Mutation trials on an antibody Fv against a glutaredoxin domain protein

The target was a glutaredoxin domain-containing protein from a Chloroflexota bacterium, and the sequence used may be just one domain of it.

Target sequence: MSKVLVYSTIDCGYSTKLMEELDSSGIDYEKINLSLYPKRWDEVTIHTDGQKISPVMINGDDVTIGYNGLGCVY

Starting Fv, heavy chain (HC) and light chain (LC) variable domains: VH: QVQLVQSGAEVKKPGASVKVSCRASGYNIAKYGMHWVRQAPGQGLEWMGWSDPKEDNTNYTQKFQGRVTLTTDTSINTAYMELSRLRPDDTAVYYCARNLQESYDNLYFDPWGQGTLVTVSS VL: QSVLTQPPSASGSPGQSVTISCTGTSNDGGRNNYVSWYQHHPGKAPKLMIYEVSKRASGVPDRFSGSKSGNTASLTVSGLQAEDEADYYCNSLTKGDGLVFGGGTKLTVL

Predicted complex (target, then binder):
């Protein structure tokens, strides 16, 4: 049904840790690699007051910024 | 049986353009990213770029910026790579390769087309 | 020149193990989690063997394995067979150029 979206970047250990946690929990999600798709940063920055931060997880209306409150800023 | 079948070999003169086709069967080309890779004689594999029809999104290595155009015609399930202003050192076998997964990750190449030899000589 | 360095050749006898290195995969921030390996027999299309460092592609026998340590990824081929004779390429992300292949390693089965 609705799919969890995870926005990630290639040099961000927090993005890696989030995805490892989701994988170990059996959660199905769609990966959006912002390093490969930089035009899609707009989908993140509308939630982060203009900040380019990774990772961001979107699950319906629920937006989680960072992994345990930590992320990579660009 | 997912397959990528490329157009036949081409012989071109320097300064010309070439357009290589890559016809997909067994899946919808609109759903997966497509990579293009070449191999010059006696050389290794060289990644040229990728195109994702889901997003009308393309990326090329800086070496090929301004000379390569990647397009997709979803009505005939076919991707194209056009390389302009050909030089003799563009002589190579050109491969298309599908992204392994339908994701916006585009990092791995499976399956590959059979390759298209492009020879550029005076 | 490739930013990923592989030895130009490797060899082993049937039944032995050979490890091919790929050095220059960047760093500590997760980029080295994007390594893949391709087998290329002359006259054929390349074939995906390993992705995400250590995951085998469909139909790839378990005698092919991948690993990483620091800036070096490795492909190990155990129980060498004649059909393993091919060129092997690593691939990974690099800063500024997206994806890049290593220079390739010609594996000879003696």
């Amino acid at each position: 049904m609705s799919k969890v979206l995870v926005y990630s970047t290639i040099d961000c250990g927090y993005s890696t840790k989030l995805m490892e946690e989701l994988d170990s929990s059996g959660i199905d999600y769609e990966k959006i690699n912002l390093s490969l798709y930089p035009k899609r940063w707009d989908e993140v920055t509308i939630h982060t007051d203009g900040q380019k931060i990774s990772p961001v997880m979107i699950n319906g209306d629920d937006v989680t910024i960072g992994y345990n409150g930590l992320g990579c800023v660009y | 049986q997912v397959q990528l079948v490329q157009s036949g070999a081409e012989v071109k003169k320097p300064g010309a353009s070439v357009k290589v086709s890559c016809r997909a069967s067994g899946y919808n080309i609109a759903k997966y990213g497509m990579h293009w890779v070449r191999q010059a004689p006696g050389q290794g594999l060289e990644w040229m770029g990728w195109s994702d029809p889901k997003e009308d999104n393309t990326n090329y290595t800086q070496k090929f910026q301004g000379r390569v155009t990647l397009t997709t015609d979803t009505s005939i399930n076919t991707a194209y790579m056009e390389l302009s202003r050909l030089r003799p050192d563009d002589t190579a076998v050109y491969y298309c390769a599908r992204n392994l997964q339908e994701s916006y990750d585009n990092l791995y190449f499976d399956p590959w087309g059979q390759g298209t030899l492009v020879t550029v000589s005076s | 020149q490739s930013v990923l360095t592989q030895p130009p050749s490797a060899s082993g006898s049937p039944g032995q193990s050979v490890t091919i290195s790929c050095t220059g995969t960047s760093n500590d921030g997760g980029r080295n989690n994007y390594v893949s390996w391709y087998q290329h027999h002359p006259g054929k299309a390349p074939k995906l063997m390993i992705y995400e460092v250590s995951k085998r592609a469909s139909g790839v026998p378990d005698r092919f394995s991948g690993s990483k340590s620091g800036n070096t990824a490795s492909l190990t081929v155990s129980g060498l067979q004649a059909e393993d004779e091919a060129d092997y390429y690593c691939n990974s992300l690099t800063k500024g150029d997206g994806l890049v292949f290593g220079g390739g390693t010609k594996l000879t089965v003696l």

The site on the target took in Ser8 to Asp11, the helical Thr16, a strand from Glu30 to Asn33, a loop from Ser35 to Tyr37, and the helical residues Pro38 to Arg40. Numbering is sequential along each chain, not by an antibody scheme.

All structures and changes in binding came from a model that evaluates predicted interfaces, and none was measured. Each trial was made on the incumbent, the best design up to that point, and compared with it. The first incumbent was the starting Fv, which the model could not place on the target with confidence.

Trial 1. HC p.Asn106Thr ranked about level with the incumbent, which was kept. This CDR-H3 mutation exchanged a small amide for a branched, similarly polar side chain. Neither design had a dependable pose, so no contacts could be compared.

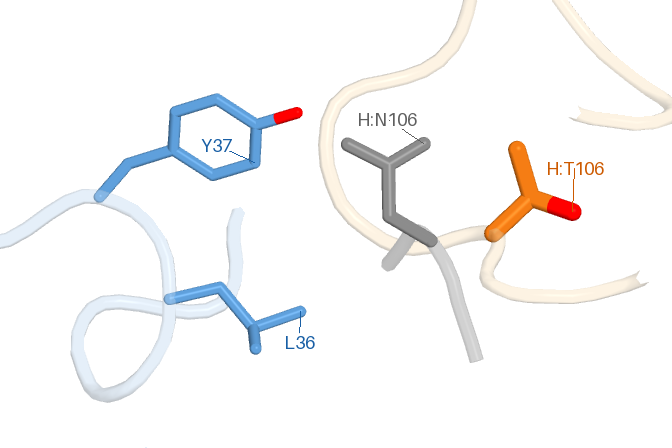
HC p.Asn106Thr with target Leu36 and Tyr37, showing the old side chain in gray, the new one in orange and target residues in blue. In every panel, a dashed line is a polar contact in that particular model; the discussion ignores those that don't recur across predictions.

Trial 2. HC p.Asn57Leu left the ranking essentially unchanged and was not carried forward. Leucine kept roughly the size of this CDR-H2 side chain while removing its ability to form hydrogen bonds. The placement of the Fv remained uncertain.

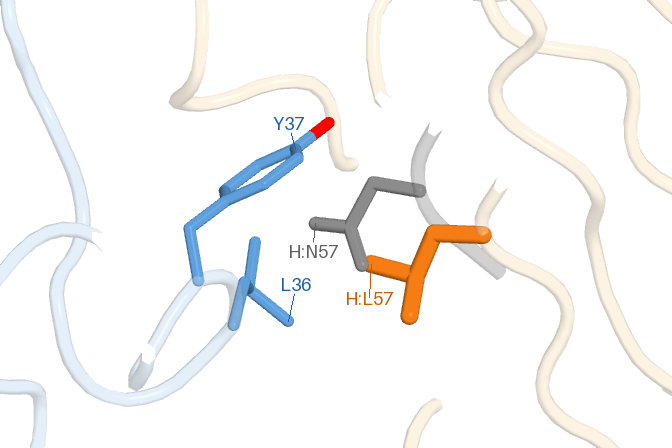
HC p.Asn57Leu with target Leu36 and Tyr37.

Trial 3. HC p.Asp105Ser ranked worse. It shortened a CDR-H3 side chain and removed a negative charge, but with no reliable pose on either side, the decline could not be tied to a target residue.

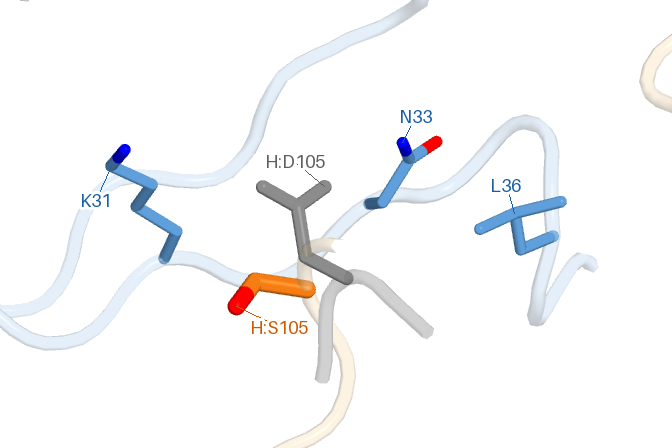
HC p.Asp105Ser with target Lys31, Asn33 and Leu36.

Trial 4. With HC p.Asp52Asn/LC p.Tyr34Glu, the ranking fell. The first mutation neutralised a carboxylate in CDR-H2, and the second put one in place of an aromatic ring in CDR-L1. The pose was still unresolved, and their effects could not be separated.

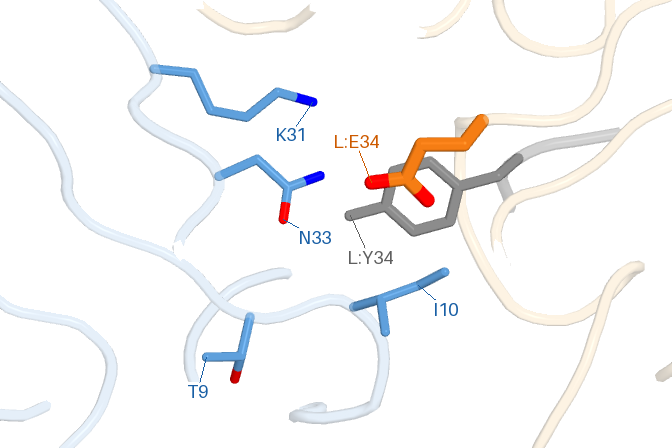
LC p.Tyr34Glu with target Thr9, Ile10, Lys31 and Asn33.

Trial 5. HC p.Asp105Tyr also ranked worse, again without a trustworthy pose. Both a small and a large neutral residue had now fallen short of aspartate here, hinting that its charge mattered.

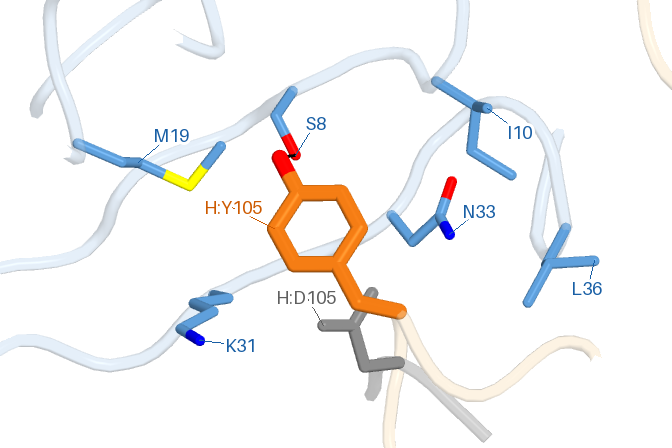
HC p.Asp105Tyr with target Ser8, Ile10, Met19, Lys31, Asn33 and Leu36.

Trial 6. HC p.Asn106Tyr ranked below the incumbent. There were no firm contacts to interpret. Since threonine had been tolerated at this position, the bulk of the ring was a possible cause.

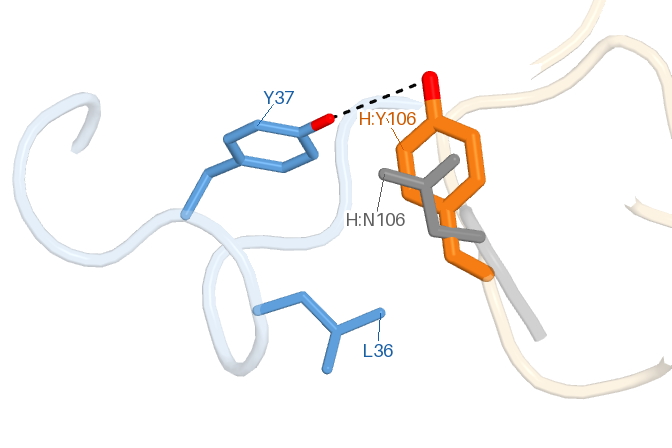
HC p.Asn106Tyr with target Leu36 and Tyr37.

Trial 7. LC p.Leu93Arg ranked worse, and the starting Fv remained the incumbent. A compact hydrophobic side chain in CDR-L3 had become long and positively charged. Neither version docked convincingly, leaving the result structurally unexplained.

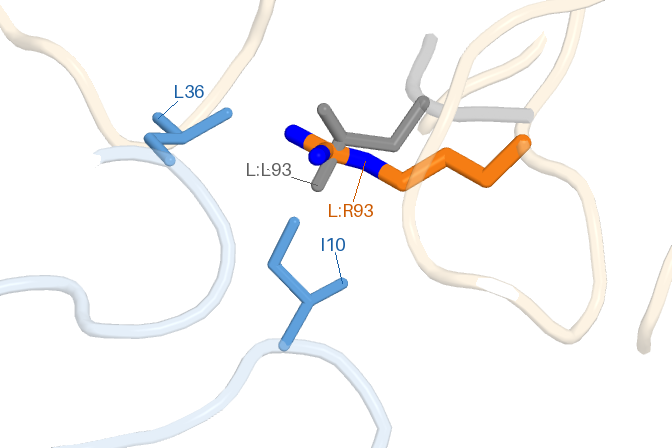
LC p.Leu93Arg with target Ile10 and Leu36.

Trial 8. LC p.Gly98Leu ranked far better and became the incumbent. With glycine at this CDR-L3 position the pose had been uncertain, whereas the leucine now packed against target Leu36. Glycine has no side chain with which to cover an exposed hydrophobic residue. The new contact between leucines probably shielded nonpolar surface from water and helped fix the Fv in one orientation.

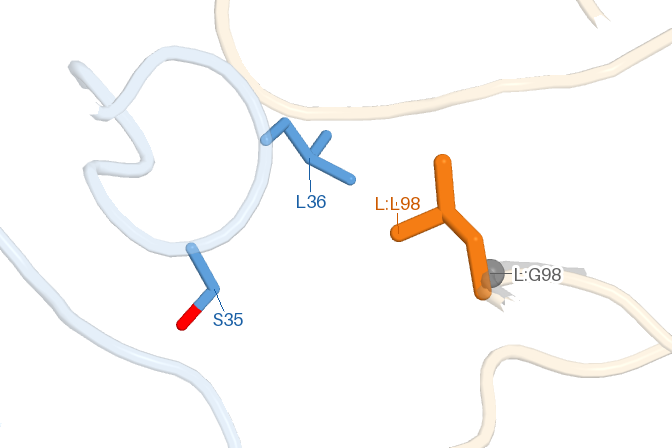
LC p.Gly98Leu with target Ser35 and Leu36.

Trial 9. LC p.Arg31Asp improved the modelled interface and was carried forward. In CDR-L1, the arginine had packed against target Asp11 and formed a salt bridge with it. The aspartate only grazed target Ile10, Asp11, Cys12, Gly13 and Thr16. These contacts did not explain the gain, since an ion pair was lost and like charges were brought near each other. The shorter side chain may have let the loop sit more comfortably against the target.

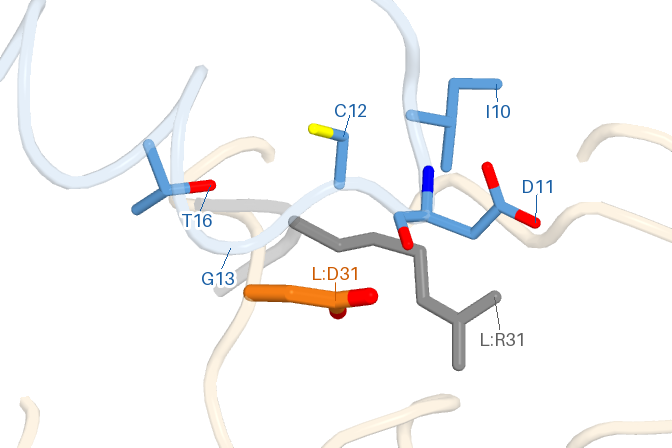
LC p.Arg31Asp with target Ile10, Asp11, Cys12, Gly13 and Thr16, the old binder laid onto the new pose.

Trial 10. HC p.Glu102Gln/LC p.Gly30Val ranked better, and both mutations entered the incumbent. HC residue 102 made no consistent target contact in either form, while LC Val30 brushed target Asp11 where glycine had made no lasting contact. Elsewhere, the backbone of HC Asp56 gained a hydrogen bond to target Lys39, LC Ser26 gained one to target Asp11, and the backbone of HC Asp105 lost one to target Asn33. The benefit was thus probably indirect, perhaps a resettling of the loops, and neither mutation could be credited alone.

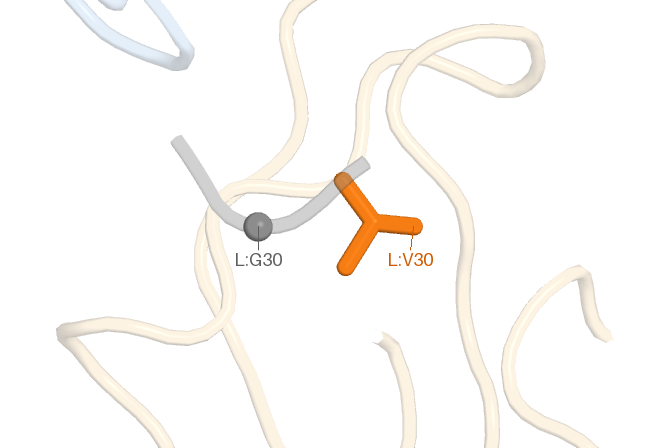
LC p.Gly30Val with the old binder laid onto the new pose and no target residue close enough to be drawn.

Trial 11. On LC p.Asn33Ser, the modelled interface deteriorated sharply. The CDR-L1 asparagine had hydrogen-bonded to target Thr16, which serine scarcely reached. LC Tyr34 and LC Lys95 gained packing against target Ile10, and the HC Asp105 backbone bond to target Asn33 returned, but these did not compensate. Serine was polar yet apparently too short to hold this edge of the site.

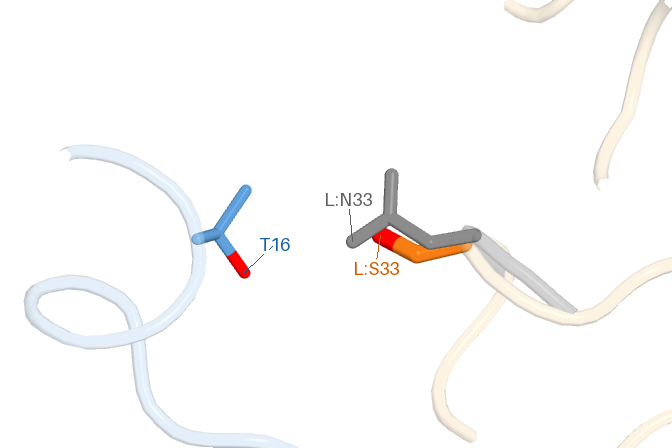
LC p.Asn33Ser with target Thr16.

Trial 12. HC p.Asp56Ser/p.Tyr104Ile ranked far worse. The backbone hydrogen bond from HC residue 56 to target Lys39 dwindled to a faint touch. HC Ile104, like the tyrosine, packed against target Ile32 and Tyr37 and bonded backbone to backbone with target Asn33, and the HC Asp105 backbone bond to that asparagine reappeared. Losing an acid near the lysine or losing the broad aromatic face could each have been costly, and the trial did not distinguish them.

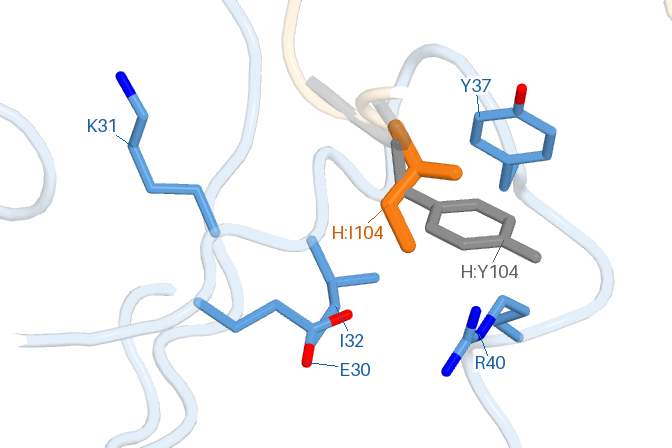
HC p.Tyr104Ile with target Glu30, Lys31, Ile32, Tyr37 and Arg40.

Trial 13. HC p.Ser103Thr/LC p.Leu98Tyr ranked far below the incumbent. HC residue 103 stayed in marginal contact with target Tyr37, and LC Tyr98 still packed against target Leu36. LC Ser26 lost its hydrogen bond to target Asp11. The heavy chain gained a salt bridge from Glu55 to target Arg40, packing of Tyr104 against target Glu30, and a hydrogen bond from Asn106 to target Tyr37. The larger ring may have tilted the Fv away from its light-chain contacts, though the threonine could also have contributed.

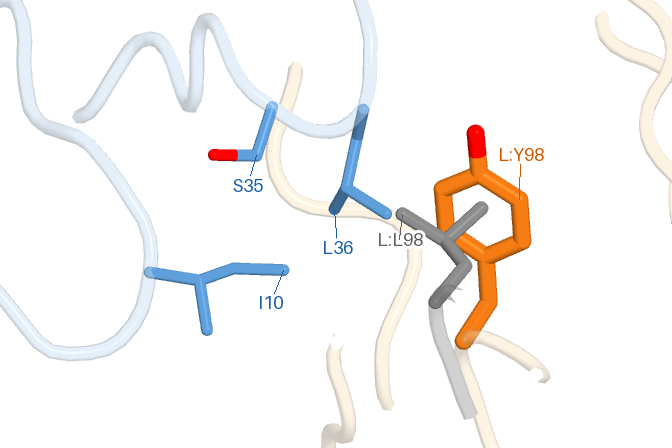
LC p.Leu98Tyr with target Ile10, Ser35 and Leu36.

Trial 14. LC p.Leu98Val caused a large deterioration in the modelled interface. Valine, one carbon shorter, lost the packing against target Leu36 and held no other stable contact. The hydrogen bonds from HC Asp56 to target Lys39 and from LC Ser26 to target Asp11 also disappeared. HC Tyr104 picked up packing against target Glu30 and Arg40 and a backbone bond with target Lys31, suggesting a shifted pose. Hydrophobicity apparently helped here only with enough reach.

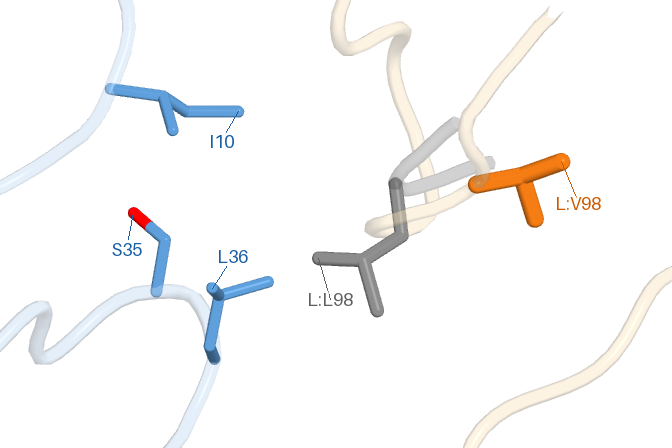
LC p.Leu98Val with target Ile10, Ser35 and Leu36.

Trial 15. HC p.Asn106Tyr, the mutation of trial 6 now made on the current incumbent, ranked far worse. The asparagine had only skimmed target Leu36, yet with tyrosine the model could no longer place the Fv reliably. A lightly contacting position was not necessarily a roomy one: the ring may have crowded the interface or distorted CDR-H3.

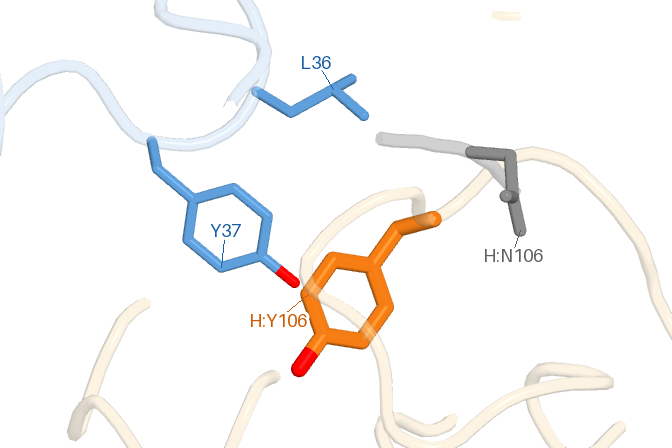
HC p.Asn106Tyr with target Leu36 and Tyr37, the variant laid onto the earlier design's pose.

Trial 16. With HC p.Asn57Thr/p.Tyr104His, the modelled interface deteriorated. HC Asn57 had hydrogen-bonded to the backbone of target Leu36, whereas threonine packed against target Tyr37 instead. HC His104 preserved the packing against target Ile32 and Tyr37 and the backbone bond with target Asn33. New salt bridges, from HC Glu55 to target Arg40 and HC Asp56 to target Lys39, did not rescue the design. The lost hydrogen bond and the smaller, more polar ring were both plausible causes.

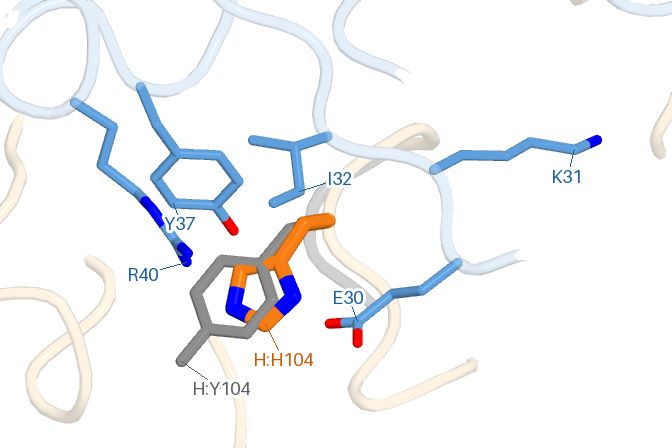
HC p.Tyr104His with target Glu30, Lys31, Ile32, Tyr37 and Arg40.

Trial 17. HC p.Asn57Phe/p.Asp105Glu ranked much worse. Phenylalanine could not make the hydrogen bond to the target Leu36 backbone and lay only loosely against target Leu36 and Pro38. The neighbouring HC Asp56 also lost its bond to target Lys39. HC Glu105 kept the packing and salt bridge with target Lys31 and added a backbone bond to target Asn33. The visible losses pointed toward CDR-H2, although a cost from the longer acid could not be excluded.

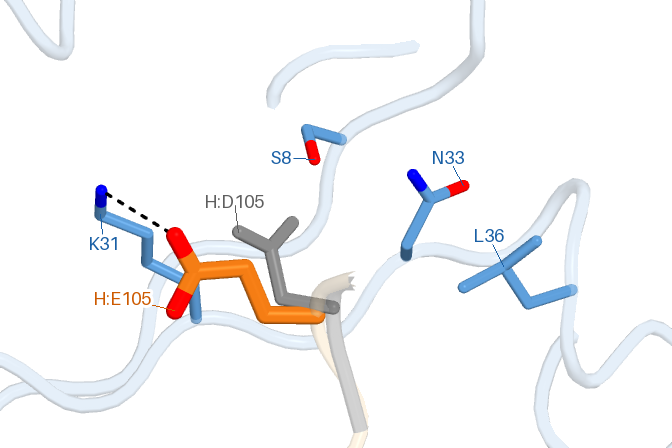
HC p.Asp105Glu with target Ser8, Lys31, Asn33 and Leu36.

Trial 18. HC p.Asp105Trp ranked far worse. Tryptophan still packed against target Lys31 but could not form the aspartate's salt bridge. Its backbone bond to target Asn33 and new packing of LC Lys95 against target Ile10 did not make up the difference. Together with the serine and tyrosine results, this suggested that the negative charge mattered more here than contact area.

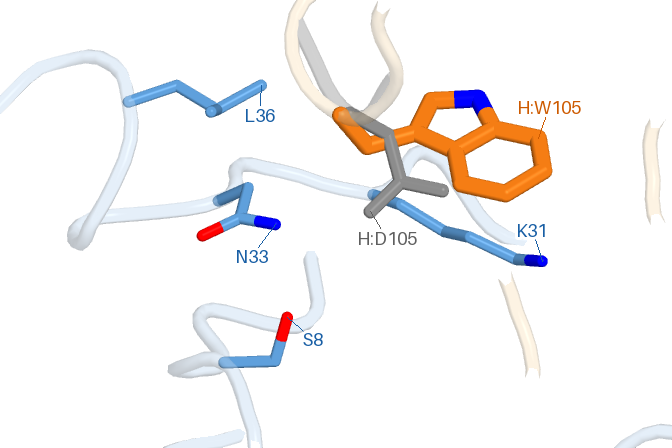
HC p.Asp105Trp with target Ser8, Lys31, Asn33 and Leu36.

The best design overall was the incumbent from trial 10, carrying HC p.Glu102Gln/LC p.Gly30Val/p.Arg31Asp/p.Gly98Leu. It ranked far better than the starting Fv, and its interface was predicted with confidence.

Final sequence: VH: QVQLVQSGAEVKKPGASVKVSCRASGYNIAKYGMHWVRQAPGQGLEWMGWSDPKEDNTNYTQKFQGRVTLTTDTSINTAYMELSRLRPDDTAVYYCARNLQQSYDNLYFDPWGQGTLVTVSS VL: QSVLTQPPSASGSPGQSVTISCTGTSNDGVDNNYVSWYQHHPGKAPKLMIYEVSKRASGVPDRFSGSKSGNTASLTVSGLQAEDEADYYCNSLTKGDLLVFGGGTKLTVL

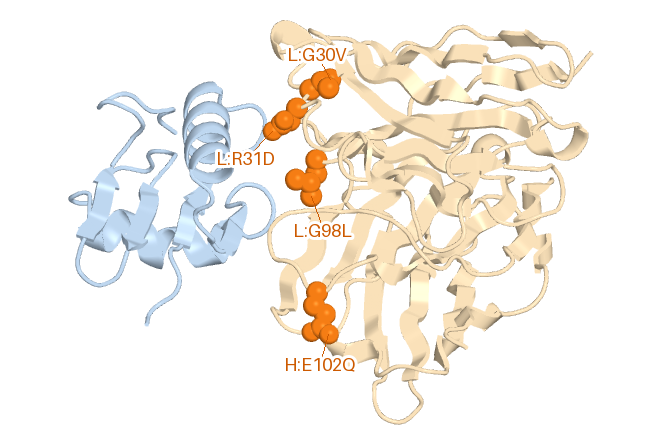
The whole final complex, with the target in pale blue, the binder in pale orange and side chains that differ from the start as orange spheres.

The predictions favored a binder that covered the target's hydrophobic residues with well-fitted side chains. Target Leu36 was covered by HC Leu107 and LC Leu98, where leucine clearly outranked glycine and valine. Target Tyr37 packed against HC Trp50, Asp52, Glu55 and Tyr104, with HC Asp52 also hydrogen-bonding to it. HC Tyr104 additionally met target Ile32 and the backbone of target Asn33, while LC Leu93 covered target Ile10.

Around this patch, the predictions favored polar groups of the right length. Target Lys31 paired with acids at HC Asp105 and LC Glu52. Asparagine at LC 33 reached target Thr16, asparagine at HC 57 bonded to the target Leu36 backbone, and the HC Asp56 backbone bonded to target Lys39. Target Asp11 was held by a hydrogen bond from LC Ser26 and packing from LC Lys95. In the final model LC Asp31 also packed against it and bonded to its backbone, and aspartate there was preferred to a salt-bridging arginine.

The predictions argued against shortening LC Leu98 or LC Asn33, neutralising HC Asp105, and placing tyrosine at HC 106 or arginine at LC 93. Replacements of HC Asp52, Asp56, Ser103 or Tyr104, of LC Tyr34, and of HC Asn57 in the docked design also fared poorly, as did tyrosine at LC 98, but all were tested only in pairs. Extra salt bridges to target Lys39 or Arg40 and the extra backbone bond to target Asn33 turned up in lower-ranked designs, so the predictions favored preserving the existing fit across both chains over adding contacts at its expense.